Side-chain choices for a minibinder against a Chloroflexota cupin

This site asks a binder to handle two kinds of chemistry at once. The target, a cupin type-2 domain-containing protein from Chloroflexota, offers a pocket lined with phenylalanines and histidines, but much of the remaining surface is charged or polar. Covering such groups means displacing their water, which is costly unless the binder supplies suitable partners.

Target sequence: MGVIHRLQSQEHGELRWEGVPVRAYGPENSRAKDATRQILIGNDEGAQNFHLRYFAVQPGGHTSLDQHAHDHGVYVLHGRARLRLGDEEHEVRAGDAIYIPGNEVHQFFALGDEAFGFLCVVPAKR

Starting 90-residue minibinder: QHFDPAEFRRMTKAQKIAVFEYWLDLLVYLSEEIHYYKMARRRRGRLSRREQRILDRAERANREVLVILQFADGVAVENGFDVSDDFGLM

Folding the sequences together gives this model.
């Protein structure tokens, strides 16, 4: 049976979806800084082939430095970030679509005074 | 430093997380080393023979560590946990 998580109102940059837990990443429990994750579509929804996740990074924060065999499709919803992608650095912002190939090093650093938020599609883990 | 798949499968959850952390730390170290030398090559046009050997070894090690982490991640999933939650991975 299909599942709908309604986007709730948000202020000051971070989106919330009804029925989706927020996982906070802080220095005591992660290699990210001032970041949160919401798994919009994943195992709880019965997804078999892919997960859709939302990440938010507060001003001055960053994701972990990641490198892994699976790829990512990323779509930026709001804010701006510096992206380390392989050997290159890019500024990315709302509306940008980003493909991160398997084994490509990647890390986002929030820029400016607004939260940086993006959707991320990855393969489901088996 | 070596990884034994059969030994890893027999470890407790806490032991598996600690082993995963070790290899993840090494991945990050190698990623930074590779980045340093690739950026140096771009600025200067080439690396010395010594620098090229360091980069080549780091890239080989990086690929080996990625295989280990992919295997370990798979075993974690089989045992009902997700190391992304433990380390804040994207």
């Amino acid at each position: 049976m299909g599942v709908i998580h309604r986007l709730q109102s948000q202020e000051h940059g971070e989106l919330r979806w009804e029925g989706v837990p927020v996982r906070a990443y802080g220095p005591e429990n992660s290699r990210a800084k001032d970041a949160t994750r919401q798994i919009l579509i994943g195992n709880d929804e019965g997804a078999q082939n892919f997960h859709l996740r939302y990440f938010a990074v507060q001003p001055g924060g960053h994701t972990s430095l990641d490198q892994h065999a699976h790829d990512h499709g990323v779509y930026v919803l709001h804010g701006r970030a510096r992206l380390r992608l392989g050997d290159e650095e890019h500024e990315v912002r709302a509306g940008d679509a980003i493909y991160i190939p398997g084994n490509e090093v990647h890390q986002f650093f929030a820029l400016g005074d607004e939260a940086f938020g993006f959707l991320c599609v990855v393969p489901a883990k088996r | 430093q070596h990884f034994d798949p059969a030994e890893f499968r027999r470890m407790t959850k806490a032991q598996k997380i600690a082993v995963f952390e070790y290899w993840l730390d090494l991945l990050v170290y190698l990623s930074e080393e590779i980045h340093y030398y690739k950026m140096a090559r771009r600025r200067r046009g080439r690396l010395s023979r010594r620098e090229q050997r360091i980069l080549d070894r780091a890239e080989r090690a990086n690929r080996e560590v990625l295989v280990i982490l992919q295997f370990a991640d798979g075993v974690a999933v089989e045992n009902g946990f997700d190391v992304s939650d433990d380390f804040g991975l994207m």

All structures and changes in binding described here are computed, with none measured experimentally. Each trial edits the parent sequence, meaning the best design so far, and is compared with it.

Trial 1. M39Y, in the binder's second helix, is predicted to be tolerated. The methionine only grazes target D87, and the tyrosine finds no lasting partner. This position seems to contribute little with either side chain, and the parent sequence keeps M39.

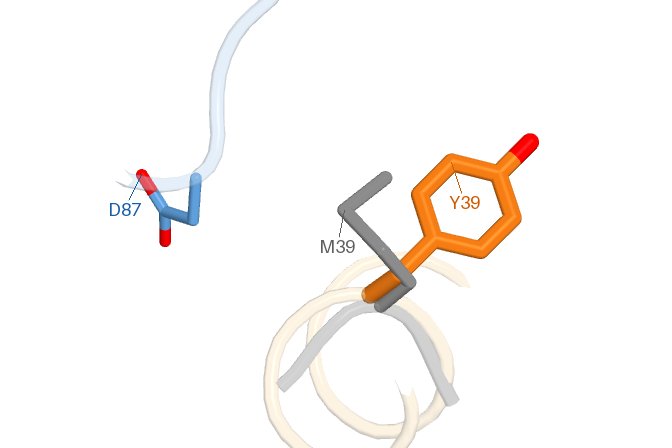
M39Y beside target D87, with the old side chain in gray, the new one in orange and the target in blue. Here and below, any dashes link polar atoms that lie close in one sampled model; only those that persist from model to model count as bonds in the text.

Trial 2. F87L, in the fourth helix, leaves predicted binding about the same. The binder's F87 shares a backbone-to-backbone hydrogen bond with target R31, whereas leucine just brushes target N29, S30 and R31. The binder's tail also trades contacts, with G88 moving its hydrogen bond from target S64 to S30. Gains may offset losses, and the edit is not kept.

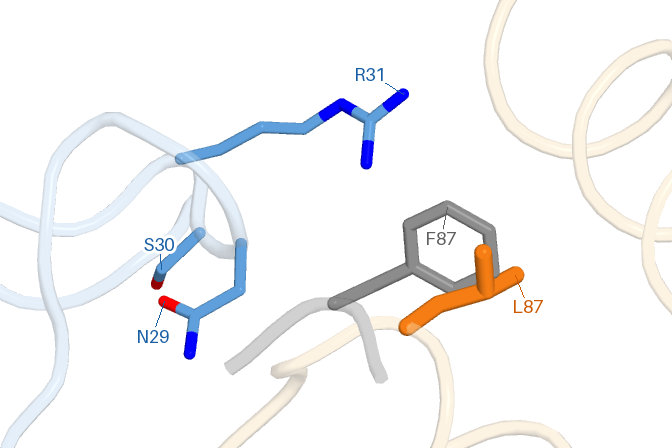
F87L with target N29, S30 and R31.

Trial 3. R42N is neutral in the calculation. The arginine, on the second helix, forms a salt bridge with target D87 and hydrogen bonds to its backbone, while the shorter asparagine makes no steady contact. These interactions appear dispensable, perhaps because water competes well for them. R42 stays.

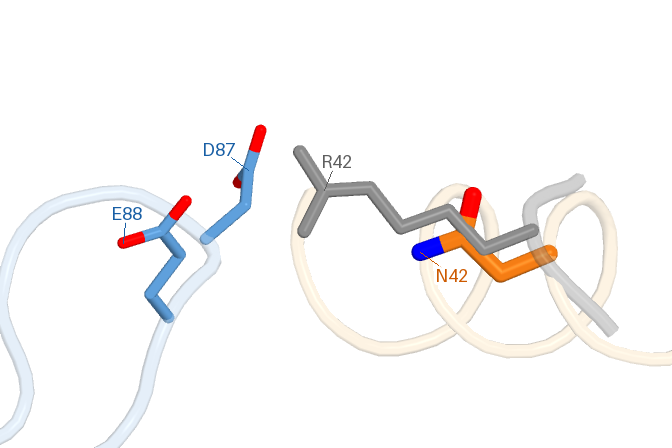
R42N near target D87 and E88.

Trial 4. With D25M, the design is predicted to bind more weakly. This second-helix aspartate forms a salt bridge with target R31, and methionine can only rest against that arginine. The binder also loses the L24 packing and the F87 backbone hydrogen bond to the same residue. The aspartate may therefore hold the arginine in place for other partners, and it is retained.

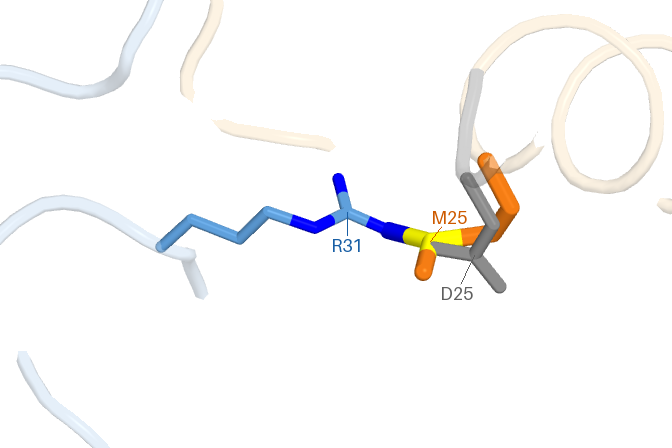
D25M and target R31.

Trial 5. D86I is predicted to be advantageous and enters the parent sequence. At this fourth-helix position, both aspartate and isoleucine make only glancing contact with target R23 and N29, so the contacts do not explain the gain. An effect on the conformation of the binder's tail is possible, but remains a guess.

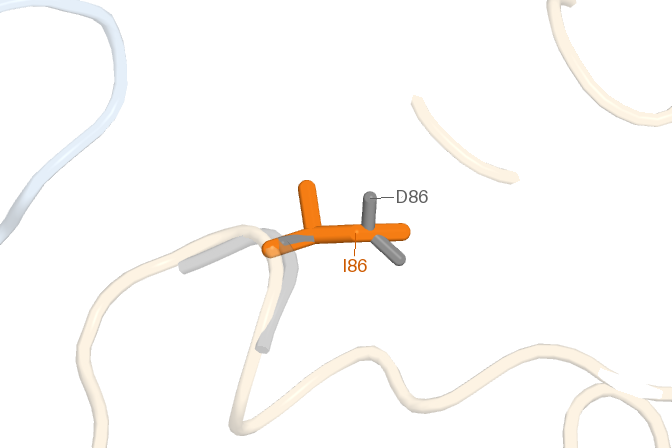
D86I, with no target residue near enough to be drawn.

Trial 6. G88N makes no appreciable difference to predicted binding. Glycine, in the binder's terminal loop, has a backbone hydrogen bond with target S64. Asparagine instead hydrogen bonds to target R23 and lies against target Y25, while binder D85 loses its salt bridge to that arginine. This looks like an even exchange, and glycine stays.

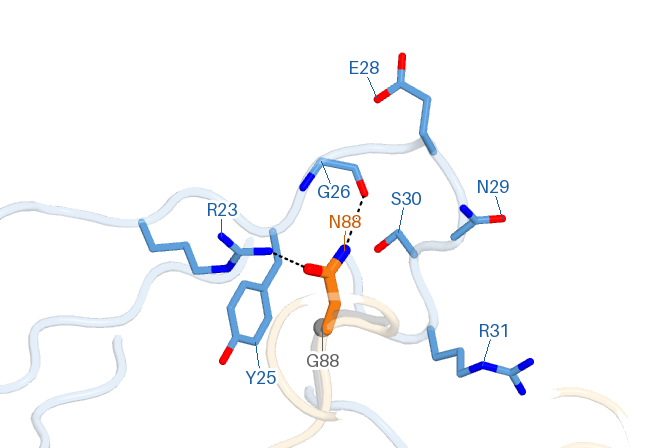
G88N among target residues including R23, Y25 and N29.

Trial 7. The calculation treats F87Y as tolerated. In the current parent sequence the phenylalanine rests on target N29, and the tyrosine leans on target R31 instead. Binder D85 gains a backbone hydrogen bond with target Y25 but loses its salt bridge to target R23, and binder S31 loses its hydrogen bond to target Q67. The extra hydroxyl seems to fit without net benefit and is not carried forward.

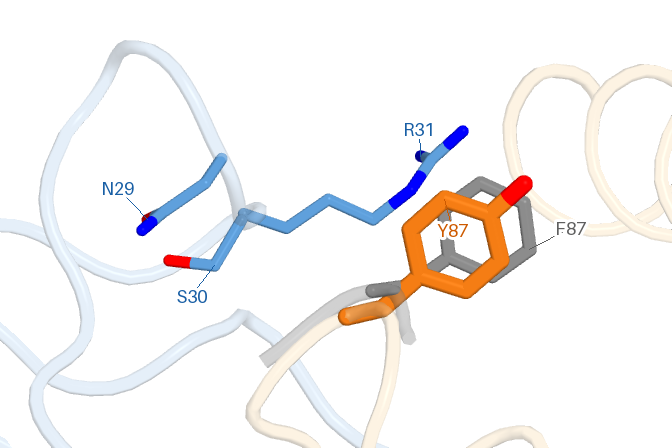
F87Y alongside target N29, S30 and R31.

Trial 8. E21K, on the second helix, is expected to bind about as well as the parent sequence. Glutamate forms a salt bridge with target R31, whereas lysine puts a like charge nearby, and binder M90 also loses contact with target T63. The contacts alone would suggest a penalty. Possibly the flexible lysine stays solvated while binder D25 still pairs with the arginine. E21 is retained.

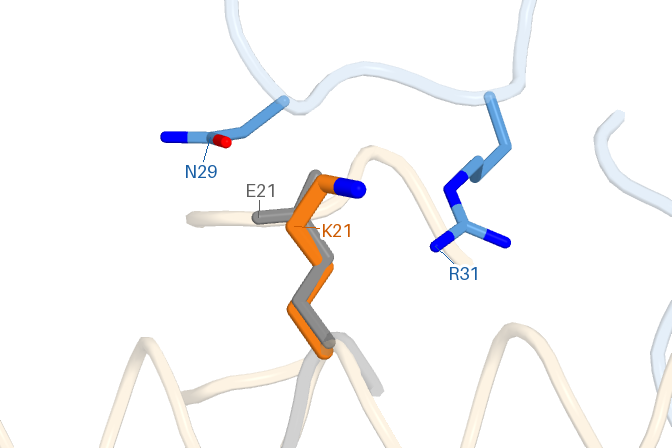
E21K near target N29 and R31.

Trial 9. F87D is predicted to be severely damaging. The aspartate makes a backbone hydrogen bond with target R31, but the ring that lay against target N29 is gone. Binder E21 loses its salt bridge to target R31, and binder M90 loses contact with target H72 in the pocket. Since leucine and tyrosine are tolerated, the position probably needs a bulky, largely nonpolar side chain, and phenylalanine remains.

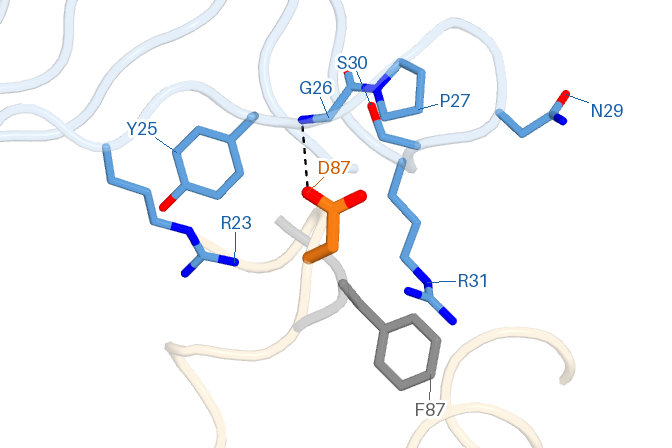
F87D with target residues including Y25, N29 and R31.

Trial 10. E21F is expected to give a weaker binder. The salt bridge to target R31 gives way to a ring that hardly reaches the arginine. Losing the bridge cannot be the whole reason, since lysine loses it too. More likely, this position prefers a flexible, well-hydrated side chain to an aromatic one with little to bury against. The edit is dropped.

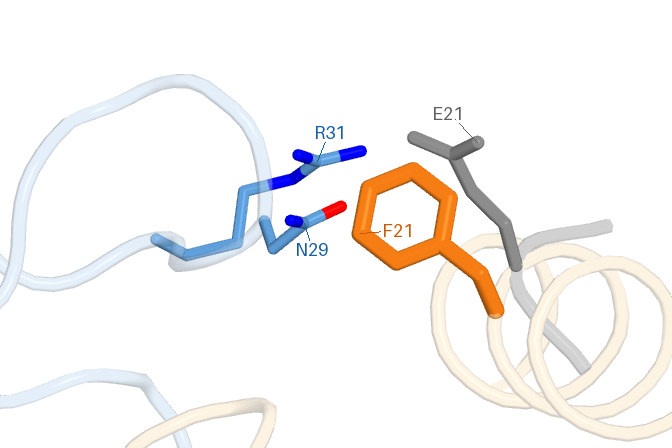
E21F beside target N29 and R31.

Trial 11. The calculation disfavors L89D. This leucine in the binder's terminal loop lightly touches target Y25, R31, S64 and D66. Aspartate brings a negative charge close to target D66, so repulsion is a plausible cause, possibly along with the loss of nonpolar surface. Leucine stays.

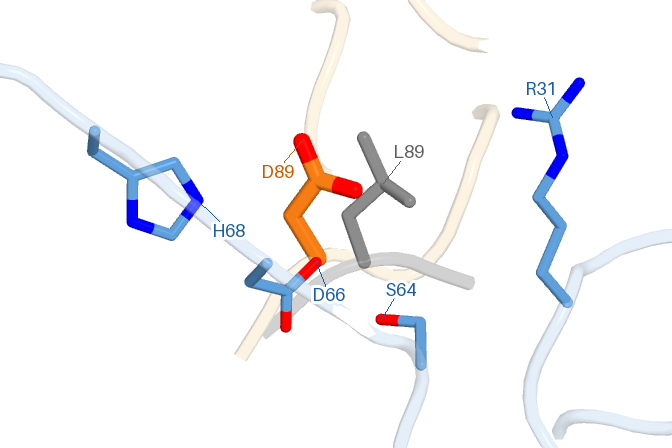
L89D amid target R31, S64, D66 and H68.

Trial 12. K38R is predicted to bind more tightly and is carried forward. In the parent sequence, this second-helix lysine lies against target D87 without the salt bridge it has in the starting design. Arginine both packs and forms the bridge, and binder H35 gains a hydrogen bond to the same aspartate. The broad guanidinium group may engage the carboxylate in a geometry that also suits the histidine.

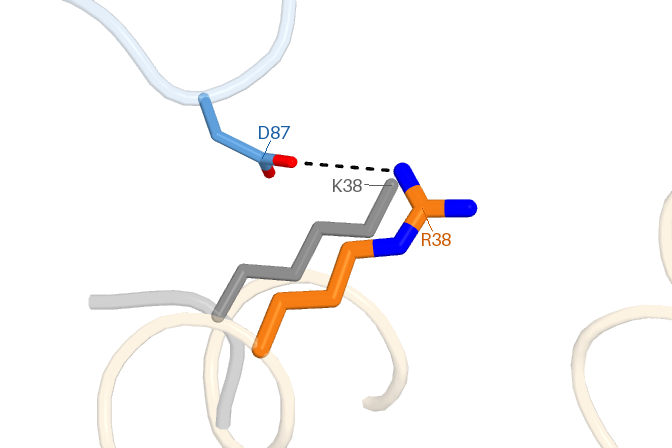
K38R and target D87.

Trial 13. L89V is predicted to weaken binding. Valine keeps faint contacts with target S64, D66 and Y25 but no longer reaches target R31, and binder V77 comes away from target K125. No charge is added here, so leucine's length or shape seems to matter in itself. The parent sequence is unchanged.

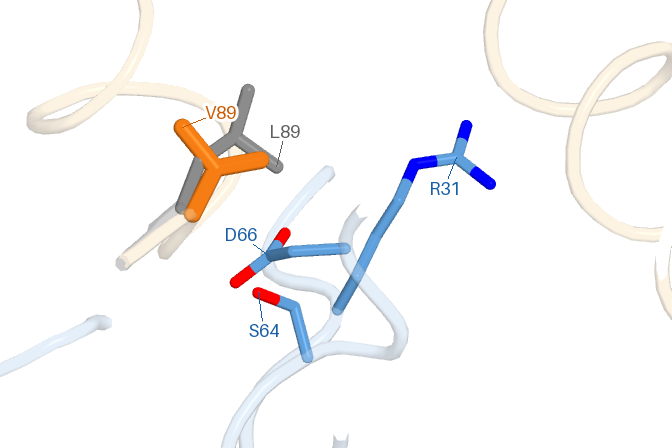
L89V with target R31, S64 and D66.

Trial 14. R38W is disfavored by the calculation. Tryptophan covers target G86 and D87 but cannot form arginine's salt bridge, and binder H35 loses both its hydrogen bond and its packing with that aspartate. New contacts from binder S31 to target L65 and R84 apparently do not compensate. Bulk seems a poor substitute for charge pairing here, so R38 stays.

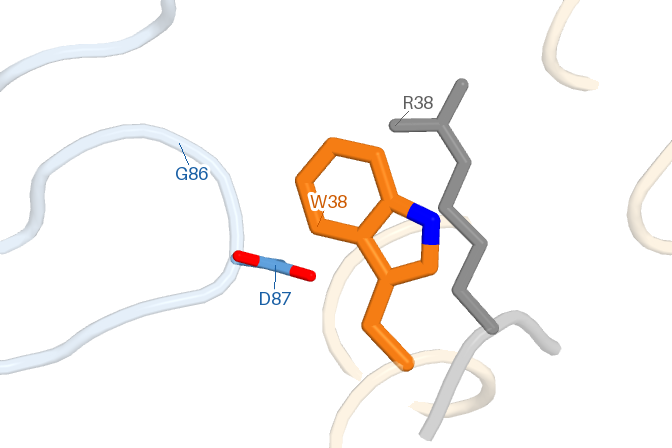
R38W next to target G86 and D87.

Trial 15. E32Y is predicted to be tolerated, with no net gain. This second-helix position exchanges a salt bridge to target R84 for packing against target L65, while binder S31 loses its hydrogen bond to target Q67. The new nonpolar contact may roughly repay the polar losses. Glutamate is retained.

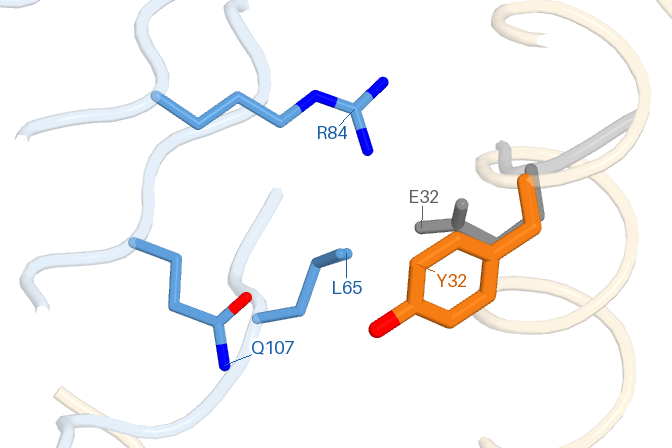
E32Y with target L65, R84 and Q107.

Trial 16. S31I is expected to make a stronger binder and joins the parent sequence. Serine, on the second helix, hydrogen bonds to target Q67, whereas isoleucine nestles against target L65, Q67 and V105. Burying this small, partly nonpolar patch probably outweighs losing the hydrogen bond. The gain comes despite lost packing elsewhere, from binder L27, H35 and V77 to target Q67, R84 and K125, respectively.

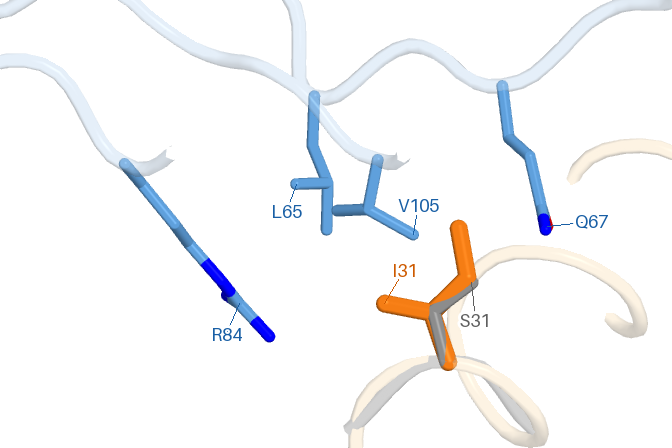
S31I among target L65, Q67, R84 and V105.

Trial 17. L27F is predicted to bind more weakly. Leucine, a helical turn from binder I31, only skims target Q67, and phenylalanine presses against it. However, binder I31 and L66 both lose their packing with that glutamine, and L66 also leaves target N103. The larger ring appears to displace useful neighbors, so leucine is kept.

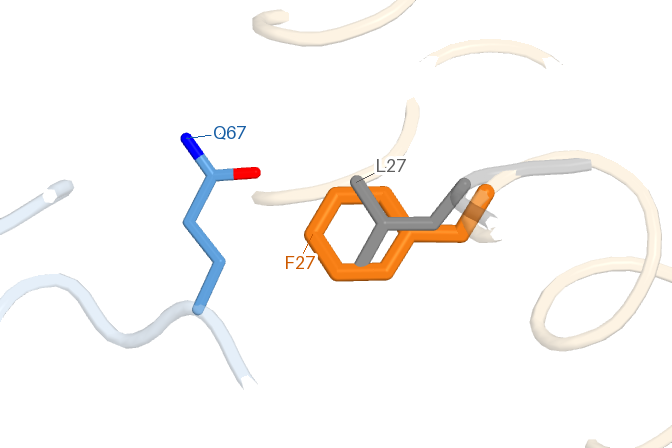
L27F beside target Q67.

The best design of the series carries S31I/K38R/D86I and is predicted to bind far more tightly than the starting design.

Its sequence: QHFDPAEFRRMTKAQKIAVFEYWLDLLVYLIEEIHYYRMARRRRGRLSRREQRILDRAERANREVLVILQFADGVAVENGFDVSDIFGLM

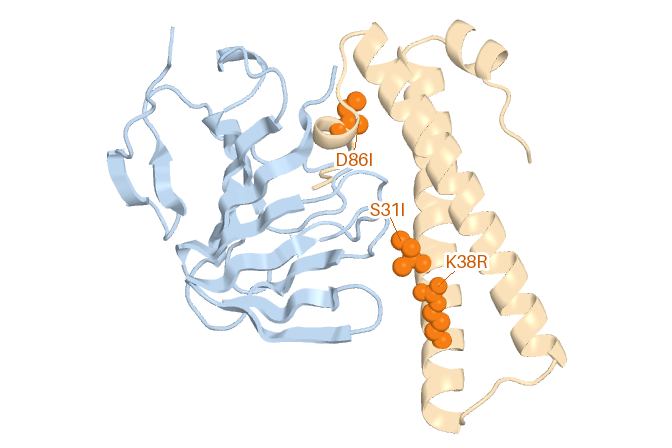
The whole final complex, with the target in pale blue, the binder in pale orange and the side chains that differ from the start as orange spheres.

For this target, the predictions favor a binder that combines local nonpolar packing with well-placed charges. On the second helix, they favor isoleucine at 31 against target L65, Q67 and V105, aspartate at 25 facing target R31, and arginine at 38 working with H35 on target D87. In the binder's tail, they favor isoleucine over aspartate at 86, a large, mostly nonpolar residue at 87, and leucine at 89. Binder M90 occupies the aromatic pocket, binder D85 pairs with target R23 and R37, and binder D73 and D82 pair with target K125, although no trial tests these positions.

The calculation is indifferent to the replacements tried at binder positions 32, 39, 42 and 88, so a modelled salt bridge or hydrogen bond is not necessarily an important one. The binder changes it argues against are aspartate at 89 and especially 87, valine at 89, methionine at 25, and the aromatic rings tried at 21, 27 and 38. Several of these make a new contact while costing their neighbors existing ones, so the side chains to prefer are those predicted to suit the whole surrounding patch.